The starting design is a nanobody set against holo-ACP synthase from an unclassified Symploca; the target sequence may be just one domain of that enzyme. None of the binders described here has been made or tested, and their structures and binding effects are all computed predictions.

Target sequence: MPISRALPNQILIGYDIQSIKELQSKSALLSSPNFFSEYERNYCLKKKEPTASFAGILCVKEAFIKAISGISGIPYFTFSDFEVRHSYNGRPKVLLKGHISQWCEARAIDIDVSISHSGGFAAATVLLYIKGNVCEKGKLCEE

Starting nanobody: QVQLQESGGGLVQAGGSLRLSCAASGNISNFFIMGWYRQAPGKEREFVAAIFRSGVTNYADSVKGRFTISRDNAKNTVYLQMNSLKPEDTAVYYCASDLLEYWGQGTQVTVSS

Residues are numbered sequentially along each chain, not by an antibody scheme. The nanobody touches the target with all three CDR loops. In CDR1, F32 lies against the target's Q18, L23, L29, F35 and L58, while the backbone of N30 hydrogen-bonds to the target's K26. In CDR2, F52 rests on the target's I65, F77 and F79, V56 and N58 pack nearby, and R53 forms a salt bridge with the target's E22. In CDR3, D98 and L99 meet the target's loop residues around F35, and E101 hydrogen-bonds to its S32. The framework adds F47, against the target's Y76.

Each candidate is made from the best design so far, the incumbent, and compared with it.

The first candidate changes E to L at position 101, in CDR3, and predicted binding is stronger. The glutamate's hydrogen bond to the target's S32 gives way to leucine packing against the target's L29. Covering a hydrophobic helix residue is probably worth more than a polar bond that water can replace. L101 is carried forward.

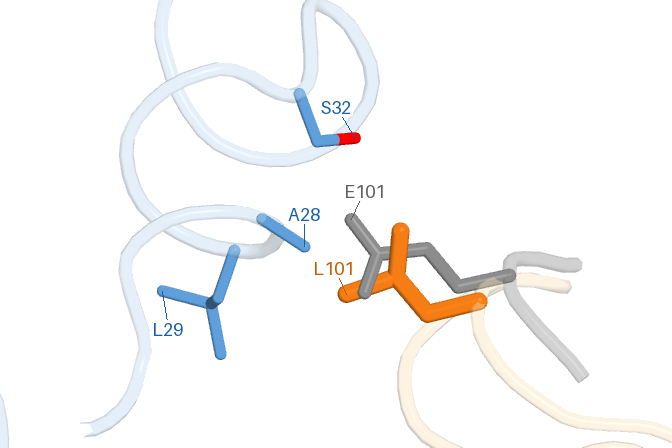
E to L at position 101 beside the target's A28, L29 and S32, with the old side chain gray, the new one orange and target residues blue. In every panel, a dashed line is a polar contact in that particular model; the text goes by what most predictions agree on, which may be fewer bonds.

With D to G at position 98, also in CDR3, predicted binding is much weaker. The aspartate lies against the target's F35, whereas the glycine only grazes the target's Q24, and the nanobody sits in a different pose. Losing the side chain may both remove that packing and loosen the loop. D98 stays.

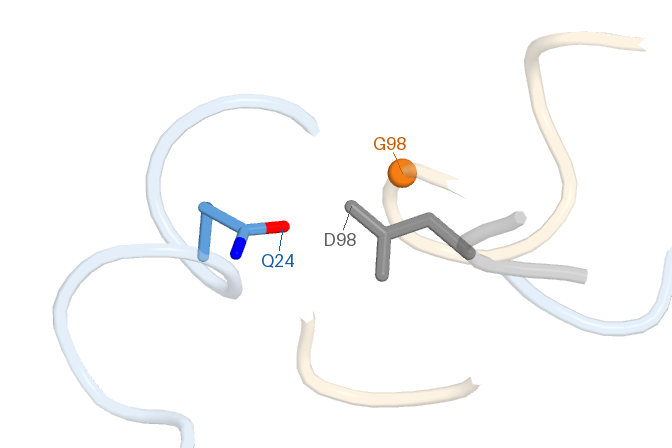
D to G at position 98 with the target's Q24, the old binder laid onto the new pose.

Changing S to K at position 54, in CDR2, makes predicted binding far weaker. The serine sits against the target's K66, and with lysine the model finds no reliable placement for the nanobody. A long, positive side chain beside another lysine plausibly brings both crowding and repulsion. The incumbent stands.

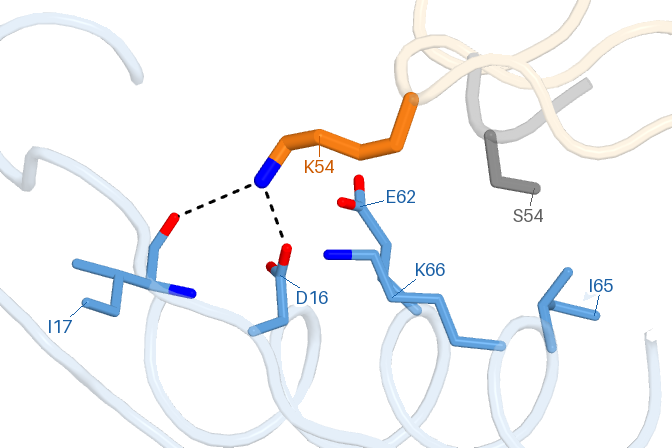
S to K at position 54 with the target's D16, I17, E62, I65 and K66.

Next comes L to F at position 99, in CDR3, for which predicted binding is stronger. Both residues hydrogen-bond through their backbone to the target's N34 and pack on its N34, F35 and F79. The phenylalanine also reaches the target's T78, a contact that leucine makes in the starting design but not in the incumbent. A broad ring seems to suit this aromatic patch.

The interface shifts elsewhere too. The nanobody's F32 leaves the target's Q18 and L23 for E62, and its I33 loses touch with the target's F79. Its Y37 and N58 gain hydrogen bonds to the target's Y76 and P75 backbone, respectively. F99 joins L101 in the incumbent.

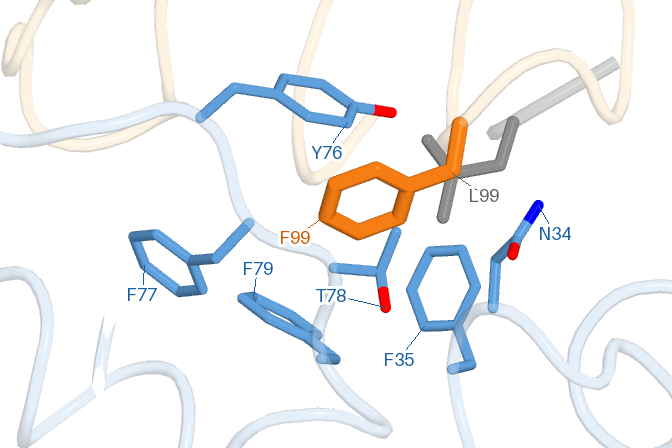
L to F at position 99 among the target's N34, F35 and Y76 to F79.

For F to I at position 99, predicted binding falls sharply. Isoleucine keeps the backbone bond to the target's N34 and most of the packing, but misses T78. The bonds from the nanobody's Y37 to Y76 and from N58 to P75 disappear, although N58 finds other contacts. The smaller, beta-branched side chain probably fills the site less well, so F99 is retained.

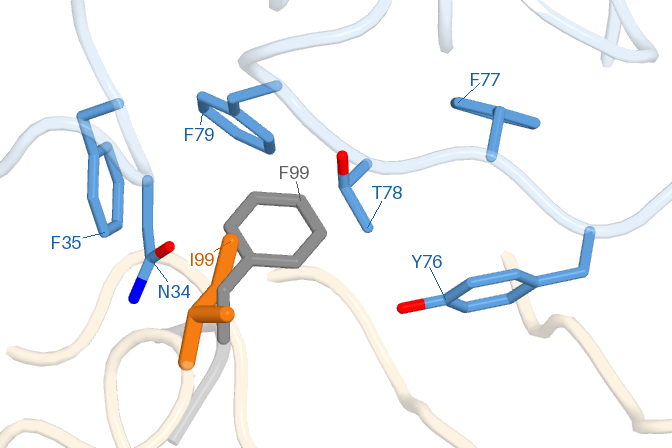
F to I at position 99 among the target's N34, F35 and Y76 to F79.

One candidate combines F to Y at position 32, F to S at position 52 and S to A at position 54. Predicted binding is far weaker. In the incumbent, F32 and F52 both lie on largely hydrophobic target surface, while S54 just brushes the target's I65 and K66. The candidate has no dependable pose. Removing the ring at 52 is the most drastic chemical change, but this result cannot separate the three, and none is kept.

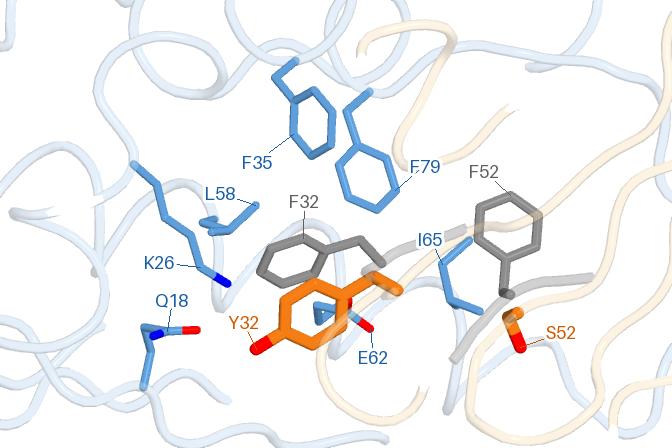
F to Y at position 32 and F to S at position 52, laid onto the earlier pose, with the target's Q18, F35, L58, I65 and F79.

A related candidate has F to Y at position 32, F to S at position 52 and T to L at position 57, and it too shows much weaker predicted binding. The nanobody's T57, in CDR2, has no lasting contact with the target, and the new complex is too uncertain to interpret. Suspicion falls on the two substitutions shared with the previous candidate, without singling out either. The incumbent is unchanged.

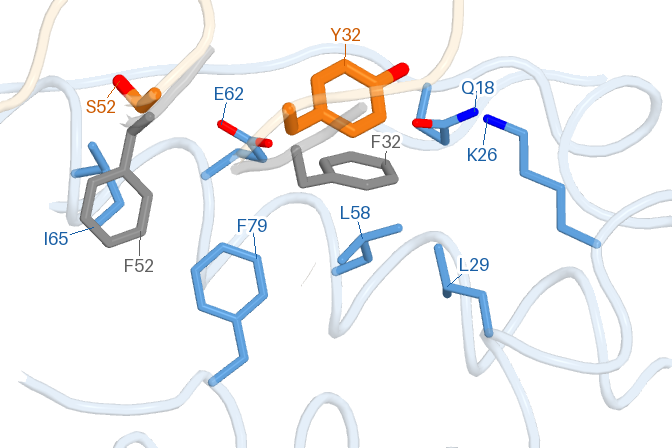
F to Y at position 32 and F to S at position 52, laid onto the earlier pose, with the target's Q18, L29, L58, I65 and F79.

Substituting L to R at position 101 weakens predicted binding greatly. The leucine covers the target's A28 and L29, and with arginine no convincing pose emerges. A charged group is likely a poor partner for that nonpolar spot, and the target's nearby K26 may repel it. L101 remains.

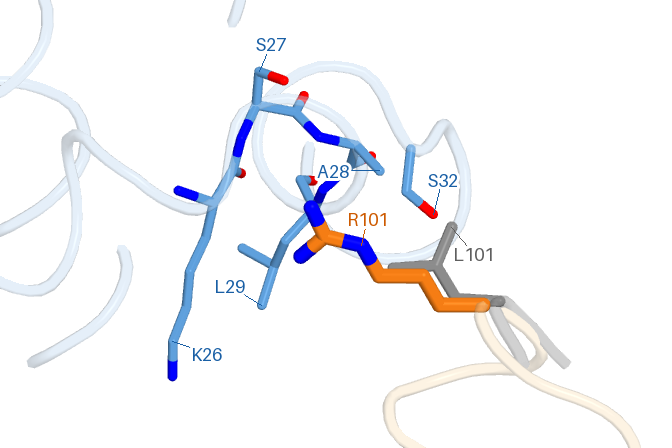
L to R at position 101, laid onto the earlier pose, with the target's K26 to L29 and S32.

When the substitution is F to P at position 99, predicted binding is far weaker. The backbone bond to the target's N34 survives, but the packing shrinks to F35 alone, leaving N34, T78 and F79 uncovered. The nanobody's R53 gains a hydrogen bond to the target's Q18, while its F32 loses E62. The backbone bond is evidently not enough without a side chain that spans the patch. F99 stays.

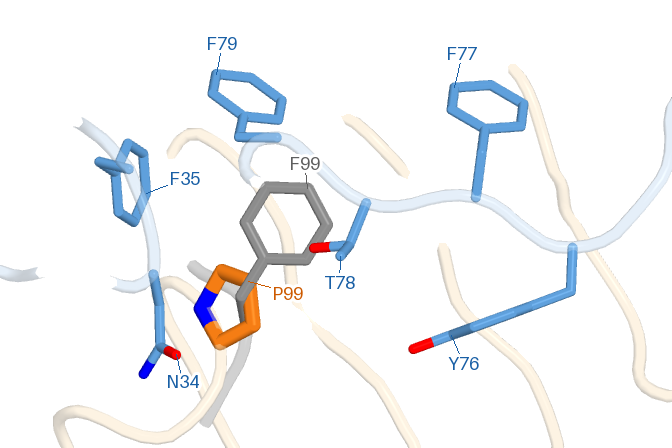
F to P at position 99 among the target's N34, F35 and Y76 to F79.

D to S at position 98 gives much weaker predicted binding. Aspartate packs on the target's F35, and the serine version cannot be placed with confidence. Since neither glycine nor serine stands in for it, aspartate may help shape CDR3, though its modest contact does not explain so large a loss. D98 is kept.

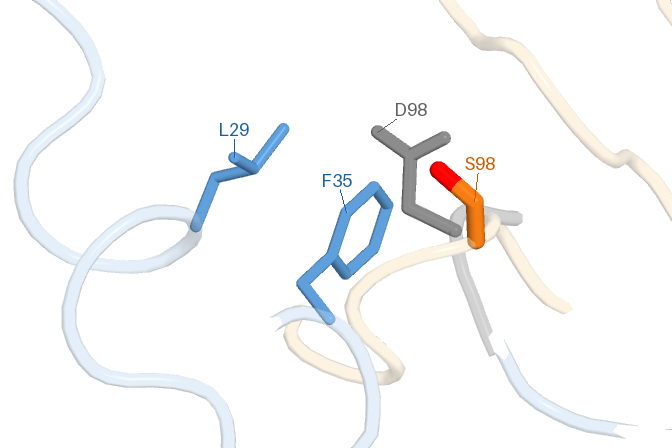
D to S at position 98, laid onto the earlier pose, with the target's L29 and F35.

Another candidate makes F to W at position 32, R to K at position 53 and L to V at position 101. Predicted binding drops steeply, and the pose is unresolved. Tryptophan may be too bulky for the space F32 occupies, and valine may be too short for the target's A28 and L29. Lysine preserves a positive charge that, in the incumbent, lies close to the target's K26. The blame cannot be divided, and all three are dropped.

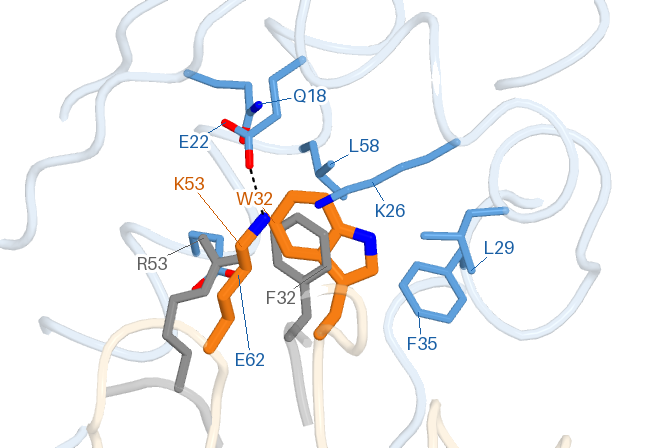
F to W at position 32 and R to K at position 53, with the target's Q18, E22, K26, L29, F35, L58 and E62.

With F to Y at position 32, S to A at position 54 and T to L at position 57 together, predicted binding is stronger. Tyrosine keeps the ring's packing on the target's L29, F35, L58, E62 and F79 and adds a hydrogen bond to Q18. Alanine settles against the target's K66, while leucine, like threonine, makes no persistent contact. Elsewhere, the nanobody's R53 forms a salt bridge with the target's E62 and its N58 bonds to the I74 backbone, though its N30 loses the bond to K26.

No single substitution can be credited, and all three are carried forward. Their success together suggests that serine at 52 caused the earlier losses in which they took part.

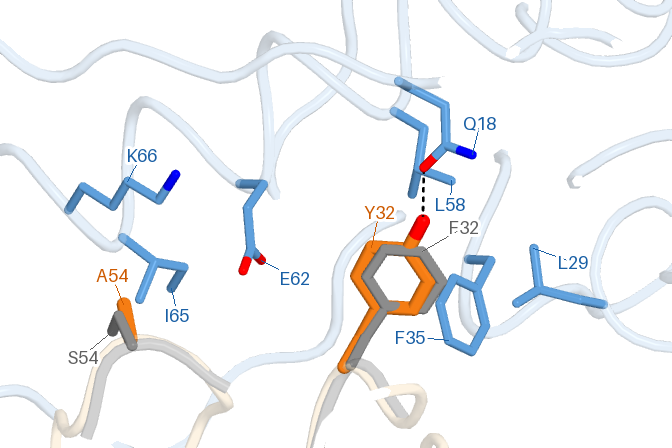
F to Y at position 32 and S to A at position 54, with the target's Q18, L29, F35, L58, E62, I65 and K66.

The next candidate restores starting residues through Y to F at position 32, A to S at position 54 and L to E at position 101. Its predicted binding is much weaker. Position 32 loses the target's Q18 and F79, serine still touches the target's K66, and glutamate trades packing on the target's A28 and L29 for the bond to S32. This agrees with the earlier preference for leucine at 101, although the individual shares are unknown. The incumbent holds.

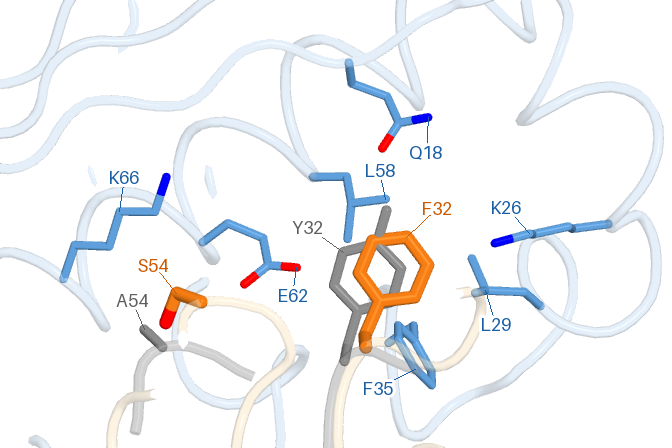
Y to F at position 32 and A to S at position 54, with the target's Q18, K26, L29, F35, L58, E62 and K66.

After L to Q at position 101, predicted binding is weaker. Glutamine makes only glancing contact with the target's A28, L29 and S32. The nanobody's N30 regains its bond to the target's K26, but its R53 comes close to that same positive charge. Even an uncharged polar side chain appears to cover this spot less well than leucine, which stays.

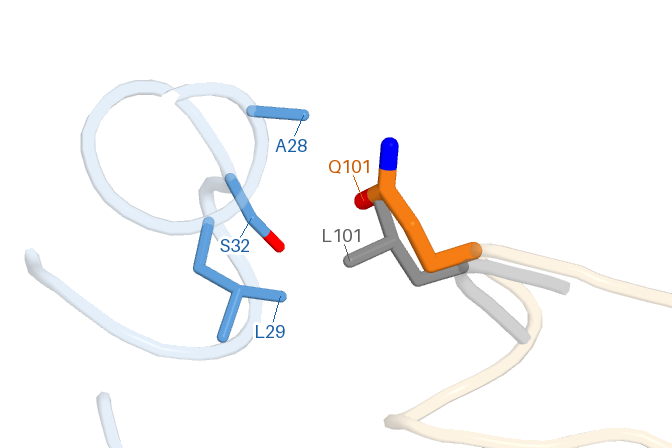
L to Q at position 101 beside the target's A28, L29 and S32.

Trying I to Y at position 33, in CDR1, yields weaker predicted binding. The isoleucine has no steady hold on the target, whereas tyrosine packs against the target's Y76. The contacts do not explain the loss, and they show that an added contact need not be an improvement. I33 is retained.

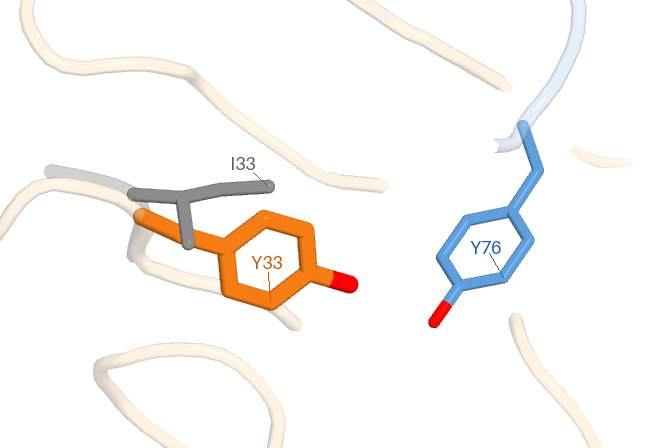
I to Y at position 33 beside the target's Y76.

On its own, F to S at position 52 leaves predicted binding far weaker. The phenylalanine covers the target's I65, F77 and F79, and without it the model settles on no trustworthy pose. This isolates the substitution suspected earlier: a small polar residue apparently cannot replace the ring on this hydrophobic surface. F52 stays.

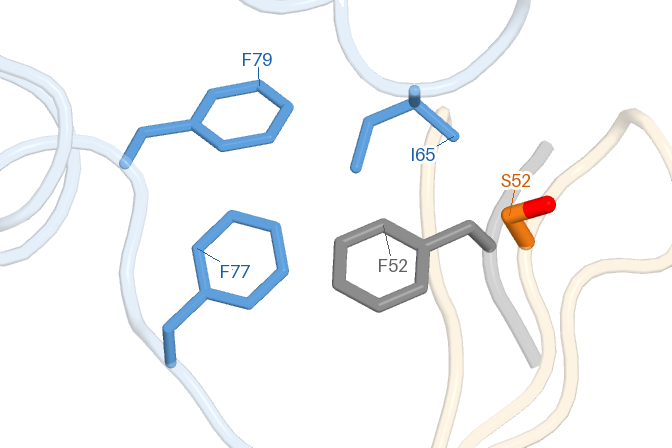
F to S at position 52, laid onto the earlier pose, with the target's I65, F77 and F79.

Predicted binding for L to K at position 101 is much weaker. As with arginine, the position of the nanobody becomes uncertain. Both positive residues fare worse here than leucine, as do glutamate and glutamine, which suggests that the target's A28 and L29 call for a nonpolar partner. L101 is kept.

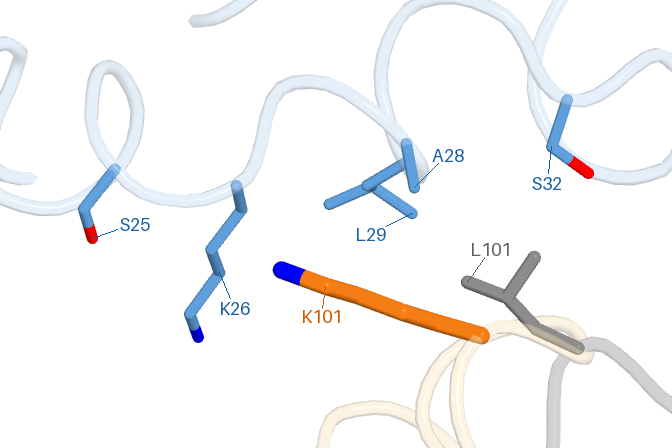
L to K at position 101 with the target's S25, K26, A28, L29 and S32.

A further candidate joins F to L at position 52, R to E at position 53 and D to A at position 98, and predicted binding is far weaker. No reliable pose is found. Leucine offers less surface to the target's I65, F77 and F79, glutamate puts a negative charge where arginine pairs with the target's E62, and alanine removes the aspartate that lies on its F35. Any of these could contribute, and none is adopted.

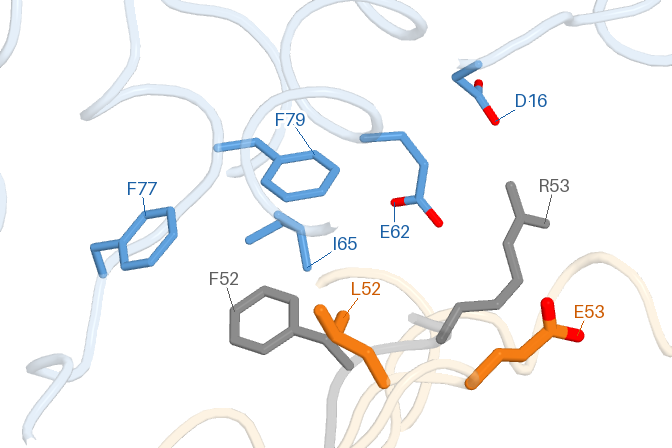
F to L at position 52 and R to E at position 53, laid onto the earlier pose, with the target's D16, E62, I65, F77 and F79.

The best design overall carries F to Y at position 32, S to A at position 54, T to L at position 57, L to F at position 99 and E to L at position 101. Its predicted binding is far stronger than that of the start, and its interface is modelled with confidence.

Final nanobody: QVQLQESGGGLVQAGGSLRLSCAASGNISNFYIMGWYRQAPGKEREFVAAIFRAGVLNYADSVKGRFTISRDNAKNTVYLQMNSLKPEDTAVYYCASDFLLYWGQGTQVTVSS

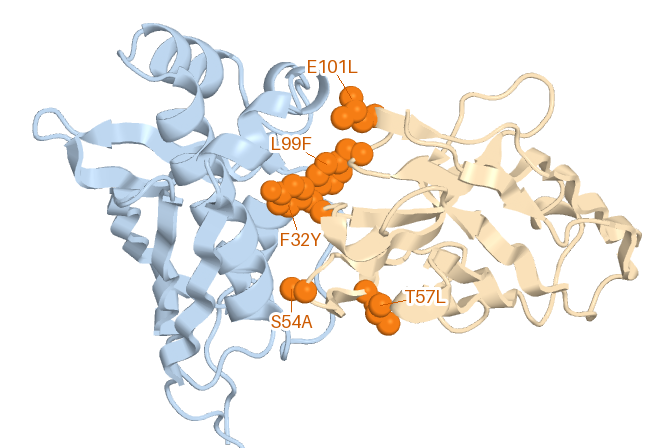
The whole final complex, with the target pale blue, the binder pale orange and the side chains that differ from the start as orange spheres.

Against this target, the predictions favor aromatic rings at binder positions 32, 52 and 99, all of which meet the target's F79. F52 also covers the target's I65 and F77, and F99 spans its N34, F35 and T78. At 32, tyrosine adds a bond to the target's Q18, though its benefit is seen only in combination. Leucine is favored at 101, over the target's A28 and L29, along with aspartate at 98 and a small residue at 54, beside the target's K66. Around this core, the binder's R53 pairs with the target's E62, and its Y37, F47, V56 and N58 hold the target's I74 to Y76 loop.

The predictions disfavor charged or polar residues at 101, lysine at 54, serine at 52, isoleucine or proline at 99, glycine or serine at 98, and tyrosine at 33. What they favor is a binder that keeps the target's hydrophobic patches well covered and places its polar bonds around their edges.